Substitutions in a nanobody against a lipoyl-binding domain

The target, a lipoyl-binding domain-containing protein from Pseudomonadota: MKAVLKLPKLSMNMEEGTLTEWHKAEGDSFKEGEILYAVETEKVVSEVEAPCDGTLLSIIAGEGSELEVGAPVCRIEQG

The starting nanobody: QVQLVESGGGLVQAGGSLRLSCAASGFISDNNIYGWYRQAPGKQRELVAAIEPNGTTEYGDSVKGRFTISRGNAKNTVYLQMNSLSVEDTAVYYCARDKDGGFVSYLDEAYWYWGQGTQVTVSS

The two are predicted to dock like this:
């Protein structure tokens, strides 16, 4: 089943961030808790973990993208 | 609190067309995903169509090529144009909008706000 992952609120003050690195490529499988990508916010780099098992179908926000909290980042297949 | 109000349902003959509308109120974001789902008697609710903030659309296999989801000029309005209707399209149609979480699953009802539904009945 397809799902969309959005940029989560990683801290109380976060309104936006820059996606600095993808740790998975389109077509890669992943387990819940695996790191999908890294985001830089206010000089802090945070790693965003997969919320479930799945497969990365497509990247919406590539490396270097400036994103608001809640912006779609990628499409996945759950399971 | 988010509310979704569907309209445009009714009785239509097979081969005909209907256009459903959905208006959302309450908290509205430019990043919301909207969907149309349907539930026929004795069946599970299924995805009909979804539209993402960037305009990308998804469709259920049984409606591809016949139904079109679109946004209105107002960011809180979505439509479902249903063409070439058959009796198998008879169902209650629900508008849905995501809850603004970091994860939106199209299969899990818990990730969506739901409208009350509008009945579409297709007669032969």
């Amino acid at each position: 089943m397809k799902a969309v992952l959005k940029l989560p609120k990683l801290s109380m003050n976060m309104e936006e961030g820059t996606l600095t690195e993808w740790h998975k490529a389109e077509g890669d499988s992943f387990k819940e808790g695996e790191i999908l990508y890294a985001v830089e916010t206010e000089k802090v780099v945070s790693e965003v973990e997969a919320p479930c098992d799945g497969t990365l179908l497509s990247i919406i926000a590539g490396e270097g993208s400036e994103l608001e909290v809640g912006a779609p980042v990628c499409r996945i297949e759950q399971g | 609190q988010v509310q979704l109000v569907e309209s445009g349902g009714g009785l239509v003959q097979a081969g005909g067309s209907l256009r459903l509308s959905c208006a959302a109120s309450g908290f509205i974001s430019d990043n919301n995903i909207y969907g149309w789902y349907r539930q026929a008697p004795g069946k599970q609710r299924e995805l009909v169509a979804a539209i993402e903030p960037n305009g990308t659309t998804e469709y259920g296999d049984s409606v591809k090529g016949r139904f079109t989801i679109s946004r209105g000029n107002a960011k809180n309005t979505v439509y479902l144009q249903m063409n070439s209707l058959s009796v198998e399209d008879t169902a209650v149609y629900y508008c849905a909008r995501d809850k603004d979480g970091g994860f939106v699953s199209y299969l899990d009802e818990a990730y969506w706000y739901w409208g009350q539904g509008t009945q579409v009945t297709v007669s032969s």

The site takes in the target's first strand, Met1 to Lys6, along with Pro8, Pro51, Ile60, the stretch from Glu68 to Pro72, Arg75 and Gln78. It mixes small nonpolar side chains with charged ones. Both chains are numbered sequentially, without an antibody numbering scheme. Every structure and effect on binding here is computed, and none is measured. Each mutant is built on the running best, initially the starting nanobody, which cannot be placed on the target with confidence.

What happens when I33F in CDR1 and V104W in CDR3 replace two branched side chains with aromatic ones? The mutant is expected to be a weaker binder than the start. Its placement is also uncertain, so there are no contacts to explain the result.

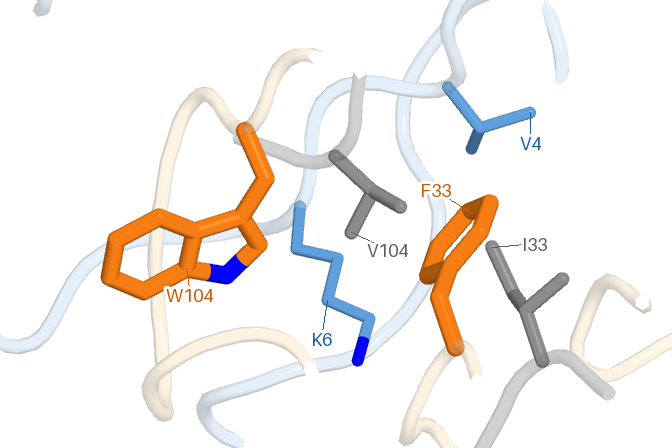
I33F and V104W near target Val4 and Lys6, with old side chains in gray, new ones in orange and target residues in blue. Each close-up shows one of several predicted models, with close polar atoms joined by dashes; only those that persist from model to model count as bonds in the text.

How does the nanobody fare with two new tyrosines, N31Y in CDR1 and F103Y in CDR3? Predicted binding is about the same, and the start remains the running best. This mutant does settle into a defined position, however. Its Tyr31 lies against target Glu68, Gly70, Ala71 and Pro72, with a hydrogen bond to Glu68 and a backbone hydrogen bond to Lys6. Its Tyr103 touches target Ala3 and Leu5 and hydrogen-bonds to Gln78.

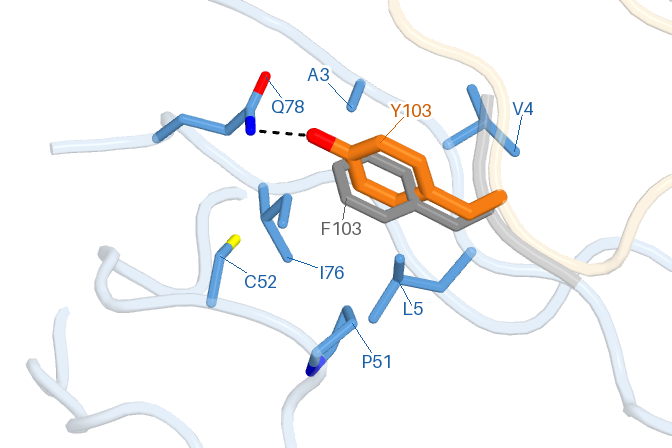
F103Y among target Ala3, Leu5, Pro51 and Gln78.

And what does F103Y do alone, adding just a hydroxyl to the ring? It underperforms the start in silico and has no reliable placement. The comparison suggests that Tyr31 compensates for an unfavorable Tyr103 in the previous mutant.

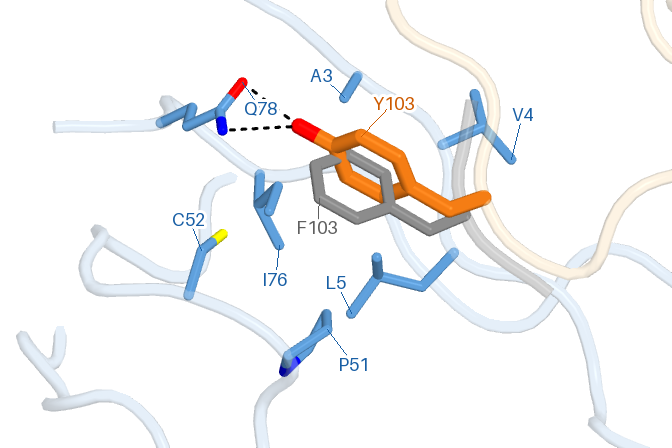
F103Y with target Ala3, Leu5, Ile76 and Gln78.

What follows from G102D and F103V, which put an aspartate and a compact branched side chain next to each other in CDR3? The modelled interface improves greatly, and this mutant becomes the running best. The nanobody now has a well-defined position: its Asp102 forms a backbone-to-backbone hydrogen bond with target Lys6 and touches Pro8, while its Val103 rests on target Leu5 and Pro51. Replacing glycine may steady the loop, and valine may let it lie closer to the target's strand, but the two contributions cannot be separated.

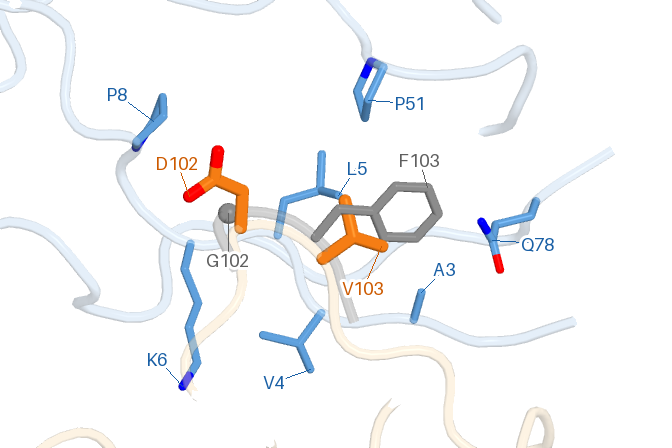
G102D and F103V beside target Leu5, Lys6, Pro8 and Pro51.

Binder Asn31 now makes a backbone hydrogen bond to target Lys6 and touches Gly70, Ala71 and Pro72. What does N31V do there? It is predicted to impair binding severely. Val31 keeps the hydrogen bond but trades contact with target Pro72 for Glu68, and binder Asp30 comes close to that same glutamate. Repulsion between the two acids and poorer coverage of the proline could both contribute.

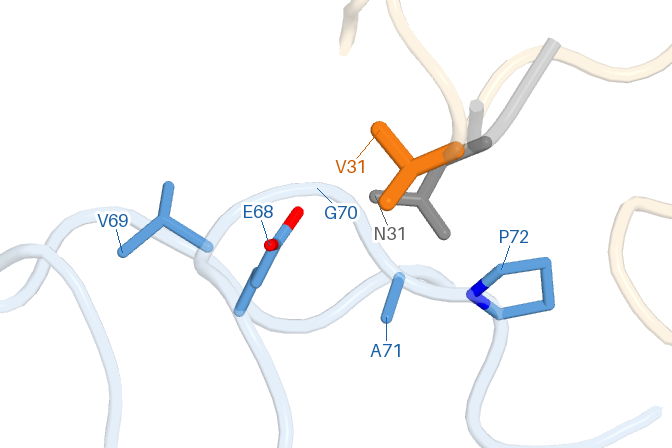
N31V facing the target stretch from Glu68 to Pro72.

Binder Glu52 in CDR2 forms a salt bridge with target Arg75, and binder Asp98 in CDR3 forms another with target Lys6. How do E52D and D98L fare together? The mutant is predicted to bind far more weakly, and its position becomes uncertain. Aspartate has less reach than glutamate, and leucine has no charge, so both bridges may suffer. Either substitution could be the main cause.

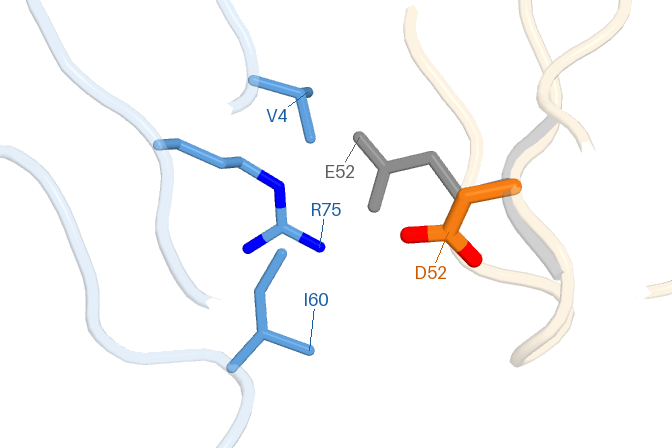
E52D, laid onto the earlier design's pose, near target Val4, Ile60 and Arg75.

What about V103F and V104F? Binder Val103 contacts target Leu5 and Pro51, while binder Val104 pairs its backbone with target Val4 and leans on Lys6. With both phenylalanines, the modelled interface deteriorates sharply and no dependable arrangement emerges. Two adjacent rings may be too bulky where the backbones need to approach closely.

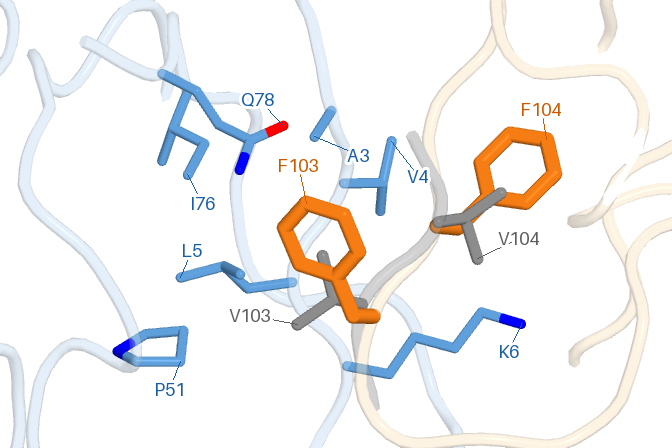
V103F and V104F by target Val4, Leu5, Lys6 and Pro51.

Binder Asn54 in CDR2 only grazes target Ile60 and Arg75, and binder Asp98 pairs with target Lys6. What comes of N54D with D98E? The mutant is expected to be a weaker binder. Yet its Asp54 gains a salt bridge to target Arg75, its Thr56 touches and hydrogen-bonds to that arginine, and its Glu98 keeps the bridge to target Lys6. These contacts do not explain the decline, a reminder that extra polar links need not improve a design.

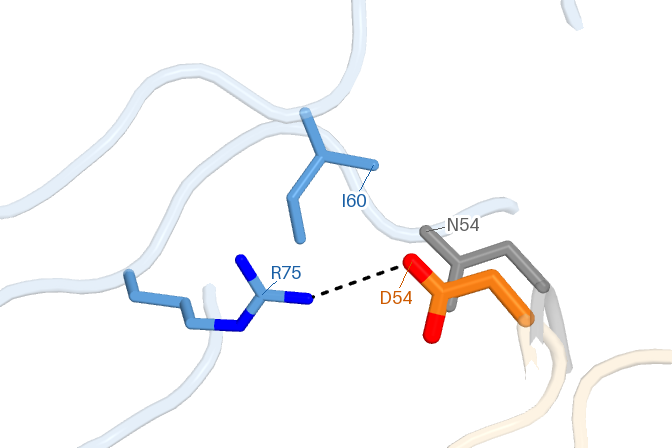
N54D next to target Ile60 and Arg75.

What if N31K and E52K introduce lysines where binder Asn31 meets the target's Gly70 to Pro72 loop and binder Glu52 pairs with target Arg75? This mutant underperforms badly in silico and can no longer be placed reliably. Reversing the charge opposite the arginine is a likely cause, although the effect of Lys31 is not isolated.

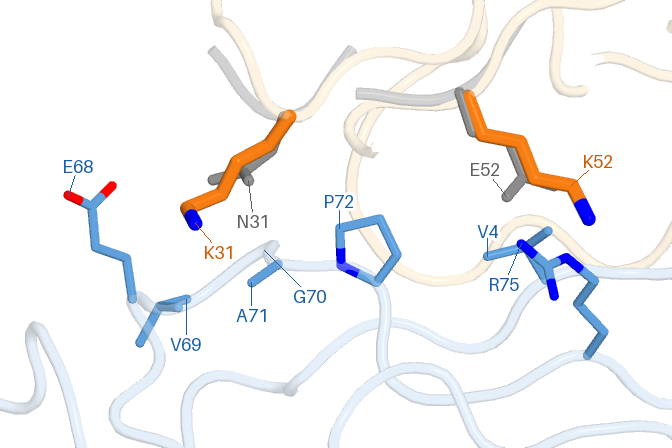
N31K and E52K, laid onto the earlier design's pose, with target Glu68, Pro72 and Arg75.

Binder Gly101 in CDR3 makes only glancing contact with target Lys6. How does G101V affect the complex? It is predicted to impair binding greatly, leaving the nanobody's position unresolved. Glycine allows backbone angles that are difficult for valine, so it may be shaping the loop even though it contributes little direct contact.

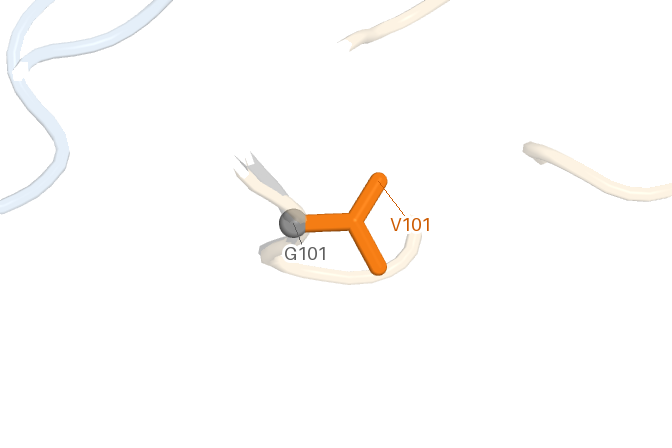
G101V, with no target residue close enough to be drawn.

What is the effect of D102G with V103L? Binder Asp102 bonds to the backbone of target Lys6 and touches Pro8, and binder Val103 sits on target Leu5 and Pro51. The mutant is predicted to bind more weakly. Gly102 keeps the backbone bond but loses target Pro8, and Leu103 meets target Ala3 and Leu5 while losing Pro51. Binder Tyr106 also loses its contact with target Val4, though binder Thr56 gains a hydrogen bond to target Arg75. The lost packing plausibly outweighs the gains.

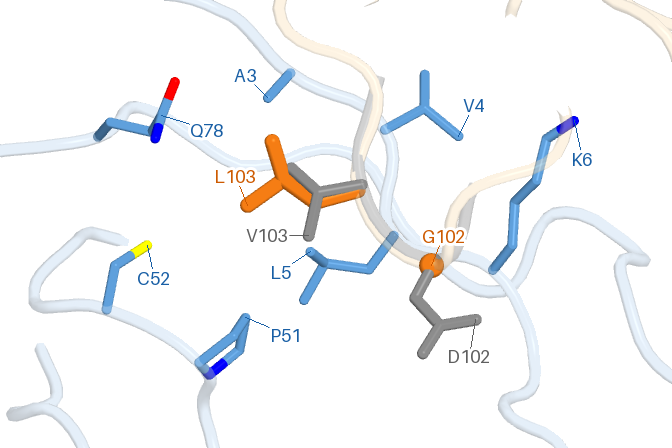
D102G and V103L alongside target Ala3, Leu5, Lys6 and Pro51.

Binder Val104 pairs with the backbone of target Val4 and lies against Lys6. What does V104L change? The modelled interface deteriorates severely, and no trustworthy placement remains. Since this substitution comes alone, the position appears sensitive to shape. Valine branches next to the backbone and favors an extended strand, whereas the longer leucine may crowd the pairing. That also fits the mutants carrying tryptophan or phenylalanine here.

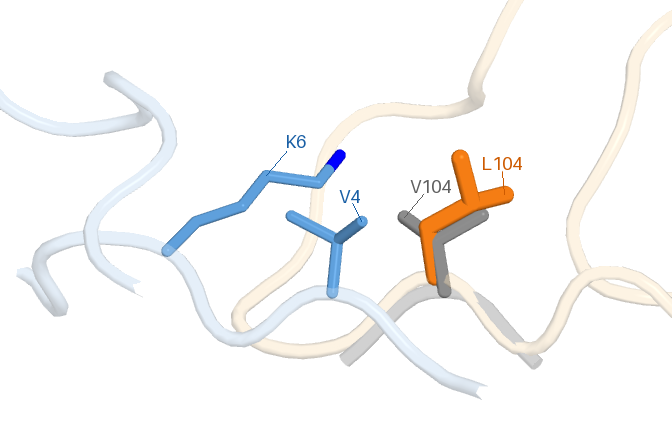
V104L beside target Val4 and Lys6.

How does N31F fare, replacing the asparagine that bonds to target Lys6 and touches Gly70, Ala71 and Pro72? The mutant is predicted to bind more tightly and becomes the running best. Phe31 retains all those contacts and adds packing against target Glu68, while binder Thr56 gains packing and a hydrogen bond with target Arg75. A broad ring probably suits this patch because it spans Glu68 to Pro72, which valine does not.

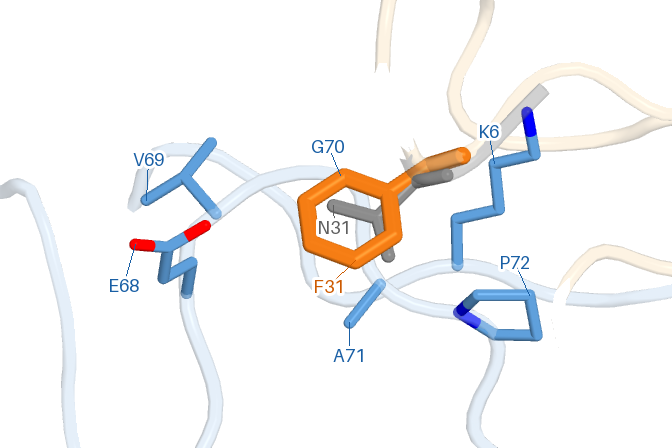
N31F with target Lys6 and the stretch from Glu68 to Pro72.

Binder Ile33 touches target Val4, and binder Glu52 lies along target Arg75 in a salt bridge. What results from I33Y and E52Y? This mutant is expected to be a much weaker binder, with no clear position on the target. Loss of the charge pair and crowding by two large rings are both plausible reasons, and the result does not distinguish them.

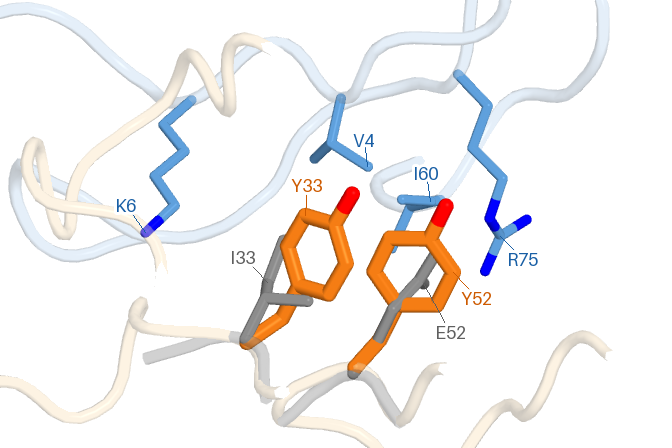
I33Y and E52Y, laid onto the earlier design's pose, near target Val4, Lys6, Ile60 and Arg75.

What does L107H do in CDR3, where the leucine rests against target Met1? It outperforms the running best in silico and is carried forward. His107 touches the same methionine, so the contacts offer no clear explanation. A compact, more polar ring may simply suit this end of the strand.

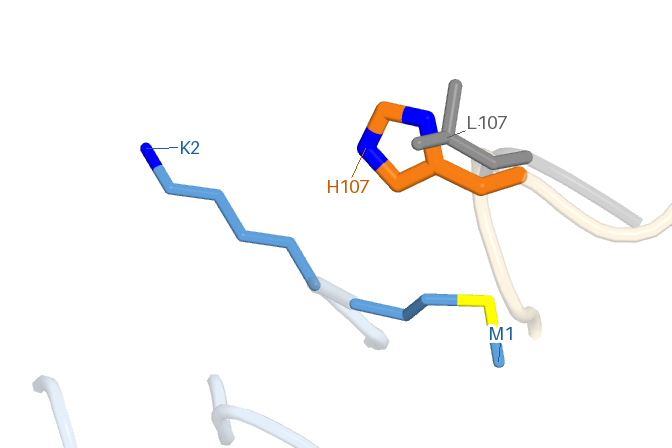
L107H next to target Met1 and Lys2.

Binder Phe31 covers target Glu68, Gly70, Ala71 and Pro72 and bonds to Lys6, while binder His107 touches target Met1. How do F31Y and H107W fare? The mutant is predicted to bind far more weakly, and the running best stands. Tyr31 keeps the old contacts and adds a hydrogen bond to target Glu68, and Trp107 still meets target Met1, so the contacts do not account for the loss. Tyr31 seems helpful in the earlier mutant that carries it, which casts some suspicion on the bulky tryptophan, but neither substitution is tested alone.

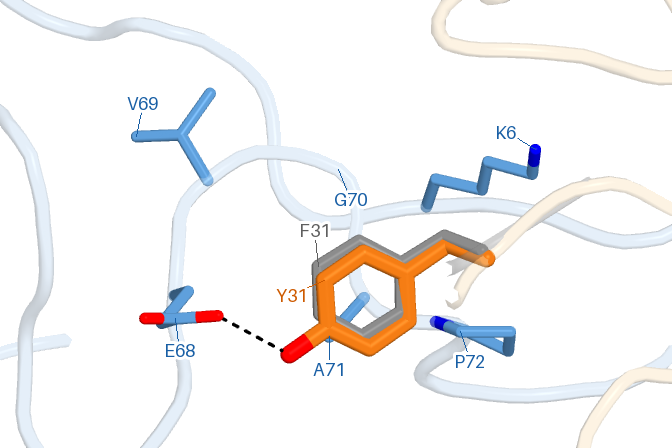
F31Y with target Lys6, Glu68, Gly70, Ala71 and Pro72.

The best design overall carries N31F, G102D, F103V and L107H. It has a confidently modelled interface and is expected to be a far stronger binder than the start.

Its sequence: QVQLVESGGGLVQAGGSLRLSCAASGFISDFNIYGWYRQAPGKQRELVAAIEPNGTTEYGDSVKGRFTISRGNAKNTVYLQMNSLSVEDTAVYYCARDKDGDVVSYHDEAYWYWGQGTQVTVSS

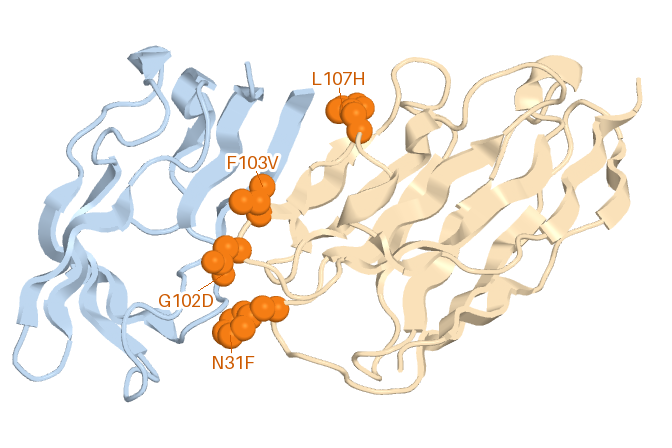
The whole final complex, with the target in pale blue, the binder in pale orange and side chains that differ from the start as orange spheres.

What, then, does this target want from a binder? The predictions favor a CDR3 that runs along the target's first strand, with binder Asp102, Val104 and Tyr106 pairing backbone to backbone with target Lys6, Val4 and Lys2, respectively. They favor glycine at 101, aspartate at 102 against target Pro8, and compact valines at 103 and 104, the first reaching target Leu5 and Pro51. Further along, binder Ser105 hydrogen-bonds to target Gln78, and histidine is preferred to leucine at 107, beside target Met1.

Around that strand, the favored design lays a phenylalanine at 31 across the target's Glu68 to Pro72 patch, with binder Ile33 on target Val4 and binder Pro53 on target Pro72. Acidic side chains meet the target's positive charges: binder Glu52, Glu58 and Asp98 pair with target Arg75, Lys2 and Lys6, respectively, and binder Thr56 also bonds to the arginine.

The predictions argue most directly against valine at binder positions 31 or 101 and leucine at 104. On the less specific evidence of paired substitutions, they also discourage enlarging Ile33, Val103 or His107 and altering the charge or reach of Glu52 and Asp98.